A nanobody against a bacterial cupin domain

Our starting design was a 118-residue nanobody, modelled with its three binding loops and part of its framework lying against a bacterial (S)-ureidoglycine aminohydrolase cupin domain-containing protein. Every structure and outcome here was computed, and none was measured in an assay.

The target sequence: MSDVKVQNQPSENELDSLGAFQWPIWEKEASSFPWHYDTEEVCYLLEGKVTVHANGKTFEFGKGDLVTFPQGMSCEWVIHHPVKKHYLFR

The starting nanobody: QVQLVETGGGLVQAGGSLRLSCATSGFLFDVAIMGWYRQAPGKERELVASIISSGLTYYADSVKGRFTISRDNAKNTISLEMNSLKPDDTAVYYCNINRDDEYGKHNWGQGTQVTVSS

Co-folded model of the target and the binder:
Amino acid sequence: MSDVKVQNQPSENELDSLGAFQWPIWEKEASSFPWHYDTEEVCYLLEGKVTVHANGKTFEFGKGDLVTFPQGMSCEWVIHHPVKKHYLFR
Amino acid sequence: QVQLVETGGGLVQAGGSLRLSCATSGFLFDVAIMGWYRQAPGKERELVASIISSGLTYYADSVKGRFTISRDNAKNTISLEMNSLKPDDTAVYYCNINRDDEYGKHNWGQGTQVTVSS
């Protein structure tokens, strides 16, 4: 099973080539909740500070990070600062 | 509750073509991400193609240049045109929709079998 992939602060050119700014937006207040990825998700955080717990590991990311969540992963999201992100299921 | 029904699967010889169609019971204007996935025996389900509300499309590397995803909002259908089919394309193909107001909630069809003989 693949882990969460965090790419810190990718360039605008990389984001544009992915089409990330055309992806739909999701927003969520500070909170904690379990989650399961039925499909892979790639997302780009416009706002937020998040910790994800999965597979005995911890992944931290926030504003300006491009994050990929593998298909089939179960985790817990802990949102410290409200999230606004572009997202795509692939 | 959105219902998805895939049609167009079948048996085809390598090099042949098929067109899959997914009829939805609801409108597509409030669908954020639409896609086709496939699953071969003993393998994980994988993305084949997706299209977002703006019309931007994404394809798996293995099908790029051979497959085309499209949508028809007037008919509430999502299509996958498959050309130059290979035996490795053999799988059950599933339509998937993710609506704007239901982040992370995937709506899946029952699947349609595509079999490509050598």
């Amino acid at each position: 099973m693949s882990d969460v992939k965090v790419q810190n602060q990718p360039s605008e050119n990389e984001l544009d080539s992915l089409g990330a700014f055309q992806w739909p937006i999701w927003e969520k207040e500070a909170s904690s909740f379990p989650w399961h990825y039925d499909t892979e998700e790639v997302c780009y955080l416009l706002e937020g500070k998040v910790t994800v717990h999965a597979n005995g590991k911890t992944f931290e990311f926030g504003k300006g990070d491009l994050v990929t969540f593998p298909q089939g992963m179960s985790c817990e999201w802990v949102i410290h600062h409200p999230v606004k992100k572009h997202y795509l299921f692939r | 509750q959105v219902q998805l029904v895939e049609t167009g699967g079948g048996l085809v010889q390598a090099g042949g073509s098929l067109r899959l169609s997914c009829a939805t019971s609801g409108f597509l204007f409030d669908v954020a991400i639409m896609g086709w996935y496939r699953q071969a025996p003993g393998k994980e389900r994988e993305l084949v193609a997706s299209i977002i509300s703006s019309g931007l499309t994404y394809y798996a590397d293995s099908v790029k240049g051979r497959f085309t995803i499209s949508r028809d909002n007037a008919k509430n259908t999502i299509s996958l045109e498959m050309n130059s089919l290979k035996p490795d394309d053999t799988a059950v193909y599933y339509c998937n929709i993710n609506r704007d107001d239901e982040y992370g909630k995937h709506n899946w069809g029952q699947g349609t079998q595509v079999t490509v003989s050598s």

Residues are numbered sequentially along each chain, without an antibody numbering scheme. The binder's CDR2 lay along a short helix and the adjoining loop of the target, around L18, G19, Q22 and W23. From CDR1, A32 and I33 met the target's P24, and I33 also reached the strand carrying Y87, L88 and F89. CDR3 set Y103 among aromatic and charged strand residues, N98 against the target's F89, and H106 beside its D38 and T39. Framework residues Y37, R45, L47 and W108 added contacts with the target's D38, T39, Q71 and R90. This design was the first baseline, meaning the best design so far, on which each new variant was built.

We begin in CDR3 with Y103L, which was predicted to bind far more weakly. The tyrosine had nestled among the target's W26, W35, Y87 and F89, touching and hydrogen bonding to E41 and K85 as well. With leucine, the complex could not be modelled reliably. Leucine is hydrophobic but shorter, with no ring or polar tip, so it probably could not serve both the aromatic and the charged parts of this site.

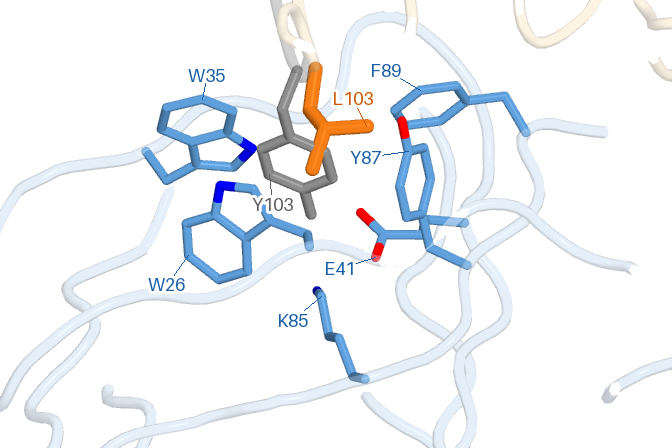
Y103L laid onto the earlier pose near target W26, W35, E41, K85, Y87 and F89, with the old side chain gray, the new one orange and target residues blue. Each close-up shows one of several predicted models, with close polar atoms joined by dashes; the description keeps to bonds found in a majority of the models.

S54G/L56S, in CDR2, was superior by the score and became the baseline. S54 had hydrogen bonded to the target's Q22, while L56 had rested against G19 and Q22. Now G54 made no lasting contact, S56 supplied a hydrogen bond to Q22, and the binder's I52 lost touch with the target's W23. These contacts do not explain the gain, and this pair alone could not tell us which change was responsible.

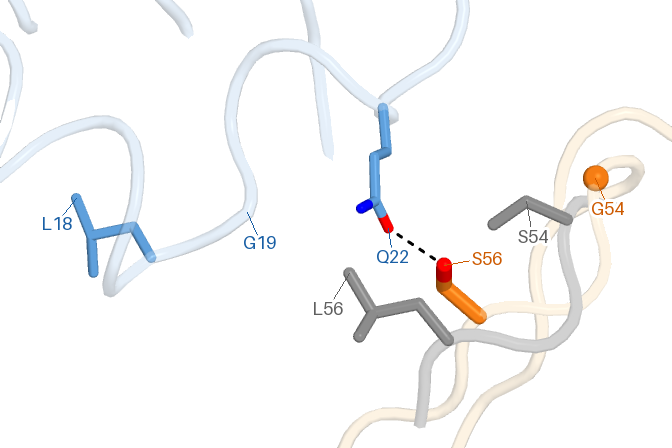
S54G/L56S beside target L18, G19 and Q22.

With Y103F, we had a variant expected to be a much weaker binder, and it had no dependable pose. Phenylalanine keeps the ring and removes only the hydroxyl, the group able to hydrogen bond with the target's E41 and K85. The inference is that aromatic packing was not enough here, and that those charged residues needed a polar partner.

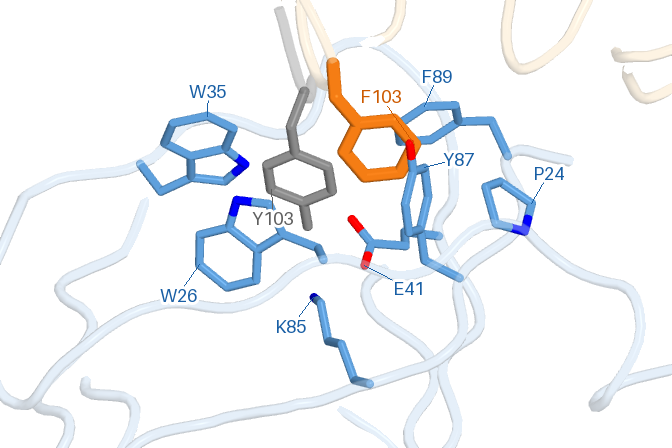
Y103F laid onto the earlier pose, with target P24, W26, W35, E41, K85, Y87 and F89.

Y103L came up again, now on the baseline containing G54 and S56, and was far inferior by the score. Once more the binder could not be placed with confidence. The altered CDR2 evidently did not compensate for losing the tyrosine's ring and hydroxyl.

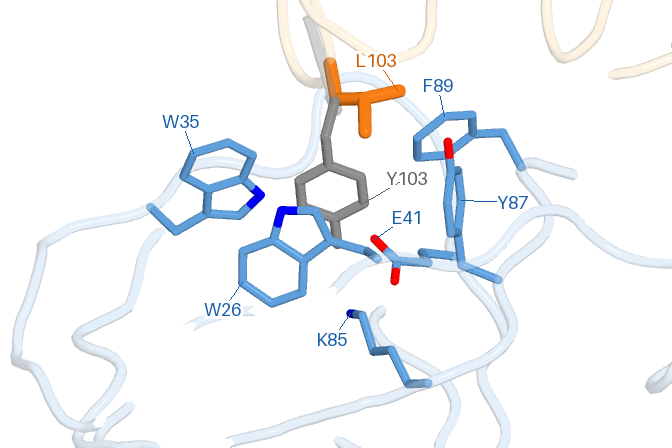
Y103L superimposed on the earlier pose among target W26, W35, E41, K85, Y87 and F89.

The pair S56T/Y58D was predicted to bind much more weakly. In the baseline, S56 hydrogen bonded to the target's Q22, and Y58 lay against W23 and L88 while hydrogen bonding to W23. The variant gave no trustworthy arrangement. Putting a short, charged aspartate by those hydrophobic side chains is the likelier cause, though the threonine may have contributed.

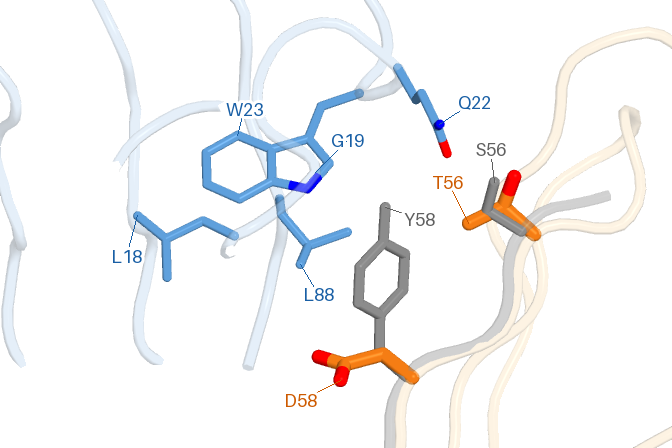
S56T/Y58D laid onto the earlier pose, with target L18, G19, Q22, W23 and L88.

I52H/N98F changed CDR2 and CDR3 together and was greatly inferior by the score. N98 had touched the target's F89, and the larger F98 reached W35 and Y87 too. But the pose shifted, and position 52 moved from the target's Q22 to P24. The binder lost the contacts of A32 with P24 and of I33 with L88, along with a hydrogen bond from its E44 to the target's Q71. Extra aromatic contact in one place apparently did not pay for a disturbed fit elsewhere, although either change could have caused the shift.

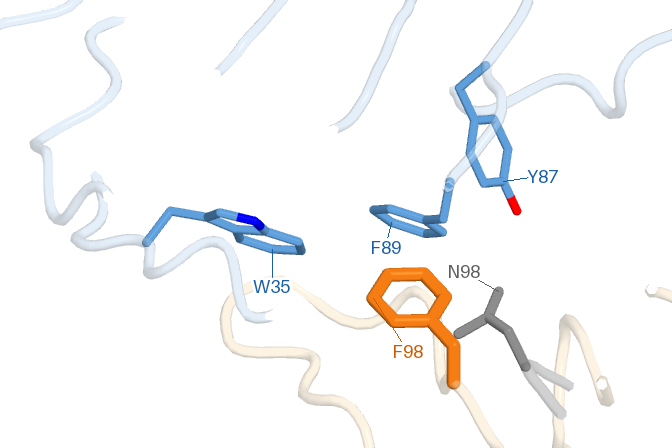
N98F beside target W35, Y87 and F89.

For I33Y/S56Y, the expectation was a far weaker binder. I33 had fitted against the target's P24, Y87, L88 and F89, and S56 had bonded to Q22. With two tyrosines, no convincing pose emerged. Both changes add considerable bulk, so crowding at either site is plausible.

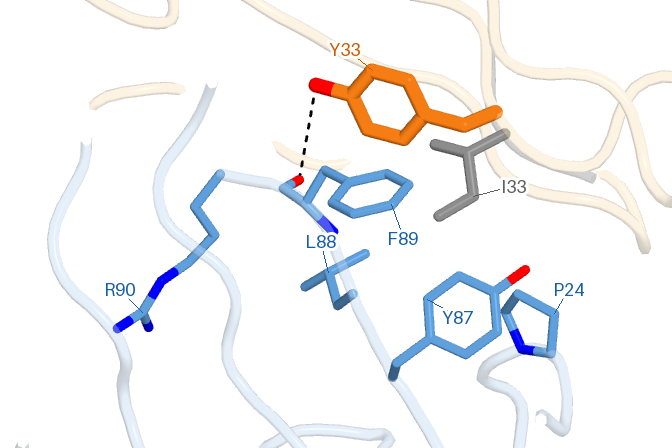
I33Y near target P24, Y87, L88, F89 and R90.

The single change H106I was predicted to weaken binding greatly. The histidine had lain against the target's D38, T39 and F89 and hydrogen bonded to T39, whereas the isoleucine variant had no reliable placement. This spot is partly polar and partly aromatic. Histidine's flat, hydrogen-bonding ring seems suited to both, while a branched hydrocarbon offers nothing to the polar side.

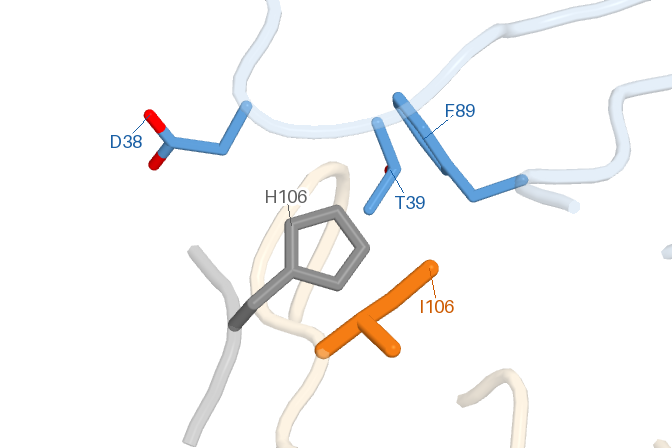
H106I beside target D38, T39 and F89.

I33V/G104R was far inferior by the score, and its pose was uncertain. Valine shortens the side chain that had spanned the target's P24 and the Y87 to F89 strand. Arginine adds length and charge where G104 had only grazed the target's W35 and F89. A gap at the first site or crowding at the second could account for the result.

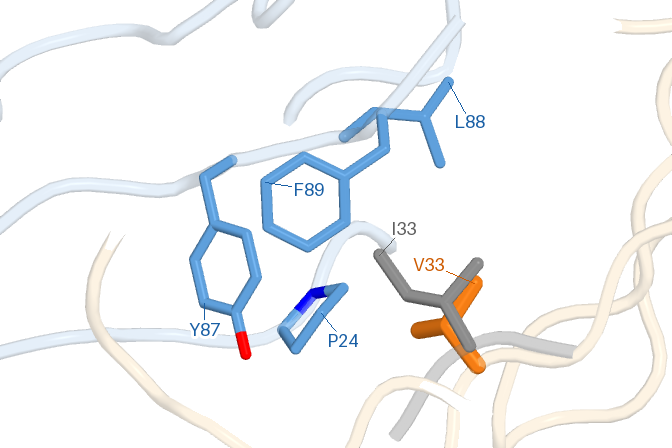
I33V laid onto the earlier pose, with target P24, Y87, L88 and F89.

Next came I33L/S56R, expected to be a much weaker binder. No well-defined complex was obtained. Leucine has the same size as isoleucine but branches differently, which might matter against the target's P24 and neighboring strand. However, arginine also replaced the small serine that bonded to Q22, so we cannot conclude that leucine alone was harmful.

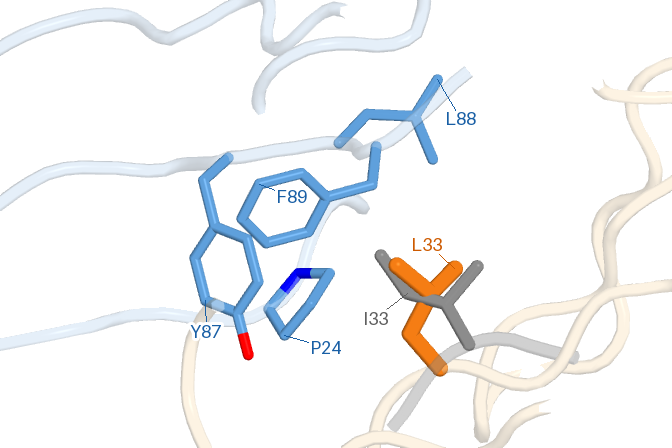
I33L near target P24, Y87, L88 and F89.

Y103P was predicted to bind far more weakly, again without a credible pose. Proline can neither reach across the target's aromatic cluster nor hydrogen bond to E41 and K85. It also constrains the backbone and may have reshaped CDR3.

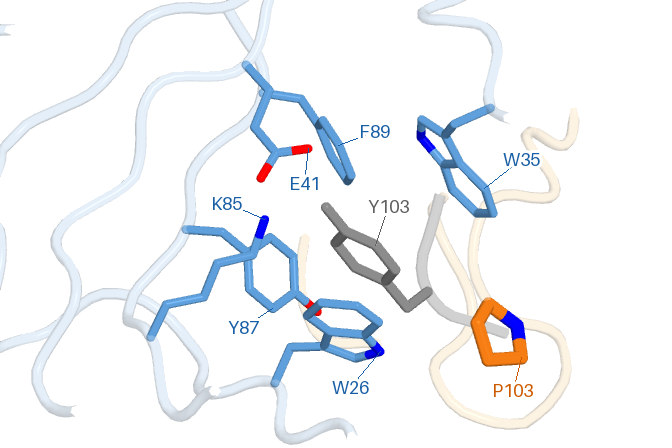
Y103P superimposed on the earlier pose, with target W26, W35, E41, K85, Y87 and F89.

By the score, I52T/Y103N was greatly inferior, and the binder's position was left unresolved. Threonine replaced the isoleucine that touched the target's Q22. Asparagine can hydrogen bond, but is probably too short to reach E41 and K85 as tyrosine did, and it has no ring for the surrounding aromatics. That fits the other results at position 103, though the second change prevents a clean assignment.

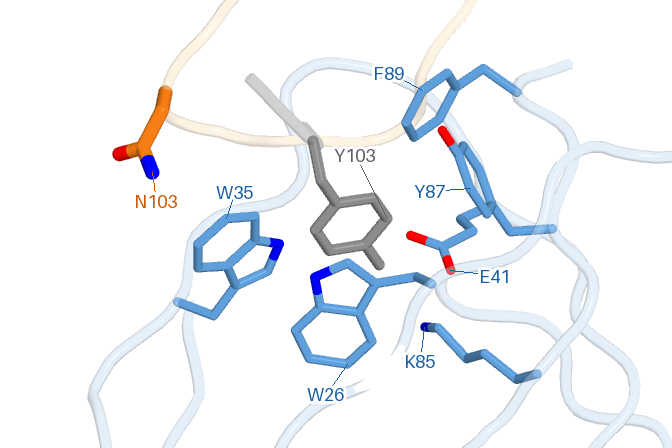
Y103N laid onto the earlier pose among target W26, W35, E41, K85, Y87 and F89.

L28I/H106S was expected to be a far weaker binder and yielded no secure pose. L28, in CDR1, had made no persistent contact with the target, while H106 had engaged D38, T39 and F89. Suspicion therefore falls on the small serine, which would cover much less of that surface, but an effect of I28 on the shape of CDR1 remains possible.

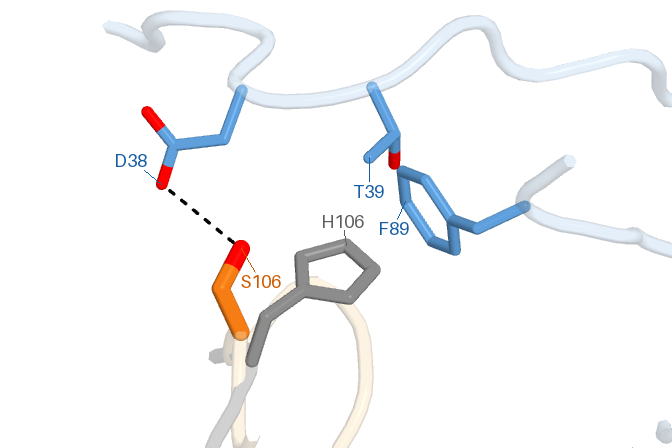
H106S near target D38, T39 and F89.

The prediction for I52L/H106E was much weaker binding. Here the nanobody adopted a different pose altogether. Position 52 left the target's Q22 for H53, E76 and V78, and E106 kept no consistent contact. Glutamate may have been repelled by the target's D38 in the original arrangement, though it was not tested alone. The leucine's new contacts belonged to a poorer pose and are no evidence of a better fit.

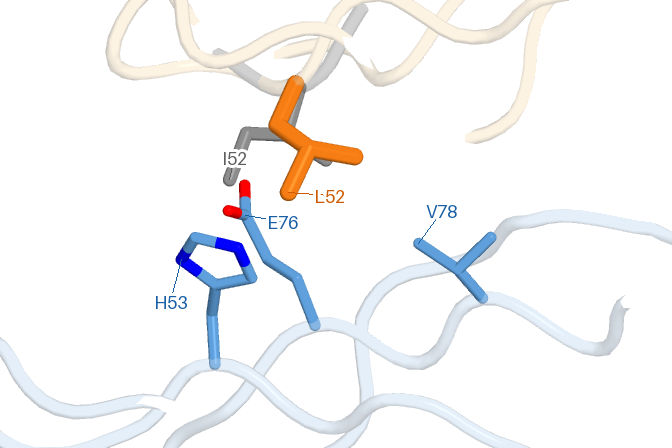
I52L with target H53, E76 and V78, the old binder laid onto the new pose.

S56L was predicted to bind more tightly and became the new baseline. It exchanged serine's hydrogen bond to the target's Q22 for leucine's packing against the same residue. The binder's I52 regained contact with W23, and its R45 gained a hydrogen bond to the backbone of D38, although Y58 stopped packing against W23. Leucine may help seat CDR2 along the helix. This change also restored the starting residue, leaving S54G as the only difference from the start and pointing to the glycine as the source of the earlier gain.

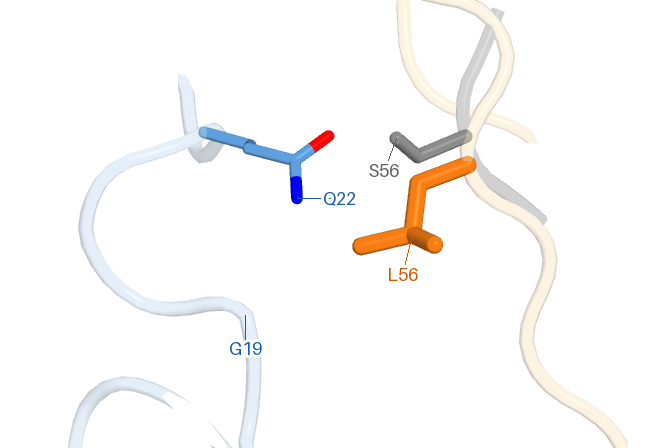
S56L beside target G19 and Q22.

On that baseline, L56H was inferior by the score. Histidine still lay against the target's Q22, but the contact between the binder's I52 and the target's W23 disappeared, as it had with serine. Simply touching Q22 seemed insufficient. Leucine's shape and hydrophobicity may better support the neighboring packing.

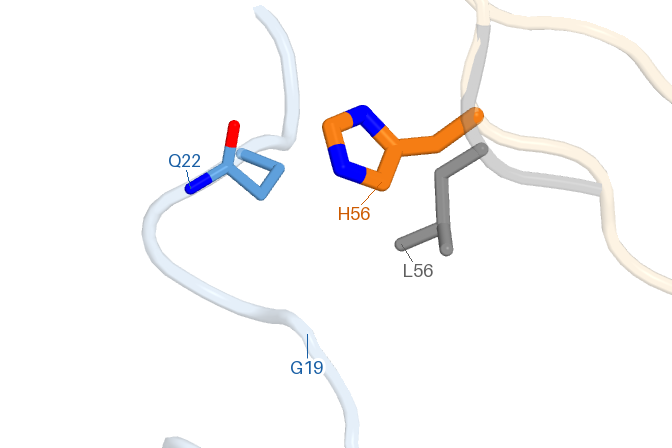
L56H beside target G19 and Q22.

Y58N/G104Y was expected to be a much weaker binder, and no pose could be assigned with confidence. Y58 had hydrogen bonded to the target's W23 and the backbone of L18 while resting against L88, a span that asparagine is unlikely to cover. Meanwhile, a large ring replaced G104 close to the target's W35 and F89. Lost contacts, crowding or both may have been responsible.

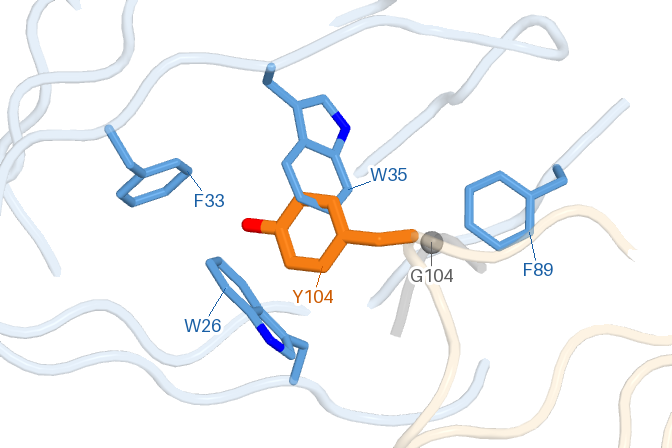
G104Y laid onto the earlier pose, with target W26, F33, W35 and F89.

L56T/H106S was predicted to bind far more weakly. T56 hydrogen bonded to the target's Q22 in place of leucine's packing, and S106 only brushed D38, giving up histidine's contacts with T39 and F89. The binder also lost the bond from R45 to the D38 backbone and the contacts of I52 with W23 and of Y103 with W35. Both ends of the interface appeared to loosen, and the cost cannot be divided between the changes.

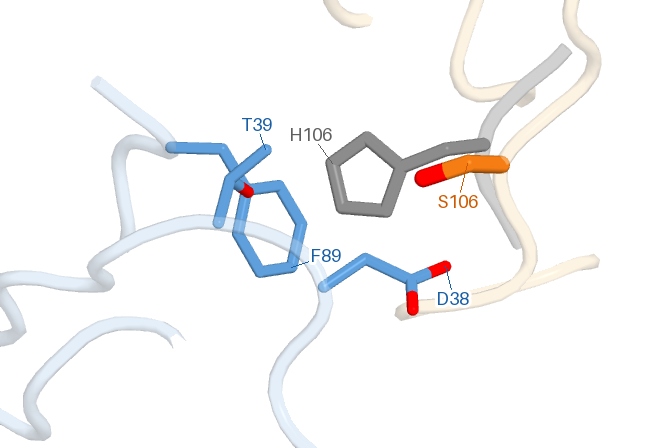
H106S with target D38, T39 and F89.

The best design overall was the baseline produced by S56L, which carried just S54G relative to the start.

Its sequence: QVQLVETGGGLVQAGGSLRLSCATSGFLFDVAIMGWYRQAPGKERELVASIISGGLTYYADSVKGRFTISRDNAKNTISLEMNSLKPDDTAVYYCNINRDDEYGKHNWGQGTQVTVSS

It was far superior to the starting design by the score, with a predicted interface of moderate confidence. Most of the original contacts remained, and the binder's R45 now formed a salt bridge with the target's D38 as well as the hydrogen bond to its backbone. G54 had no lasting contact of its own, so the contacts do not directly explain its benefit. Glycine may let the CDR2 turn adopt a more comfortable shape.

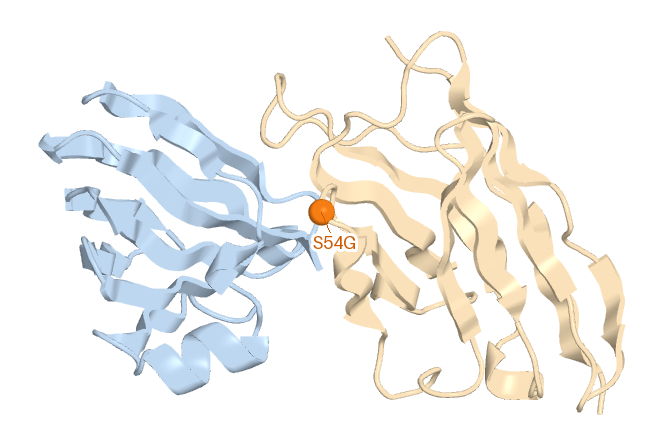
The whole final complex, with the target pale blue, the binder pale orange and the site of S54G marked by orange spheres.

So what does this target want from a binder? The predictions most clearly favor tyrosine at binder position 103, with a ring for the target's W26, W35, Y87 and F89 and a hydroxyl for E41 and K85. They favor histidine at 106, where a polar ring can meet D38, T39 and F89. In CDR2, they favor glycine at 54 and leucine at 56, with leucine preferred to serine or histidine against Q22.

The predictions also support keeping hydrophobic isoleucines at 33 and 52, tyrosine at 58 for the target's L18, W23 and L88, and glycine at 104, although these positions were only changed in pairs. They argue against removing the hydroxyl at 103 or putting isoleucine at 106 and, less certainly, against added bulk at 33, 98 or 104 and acidic side chains at 58 or 106. A new contact was no guarantee of progress, and the favored designs kept the original pose with both CDR2 and CDR3 seated against the target.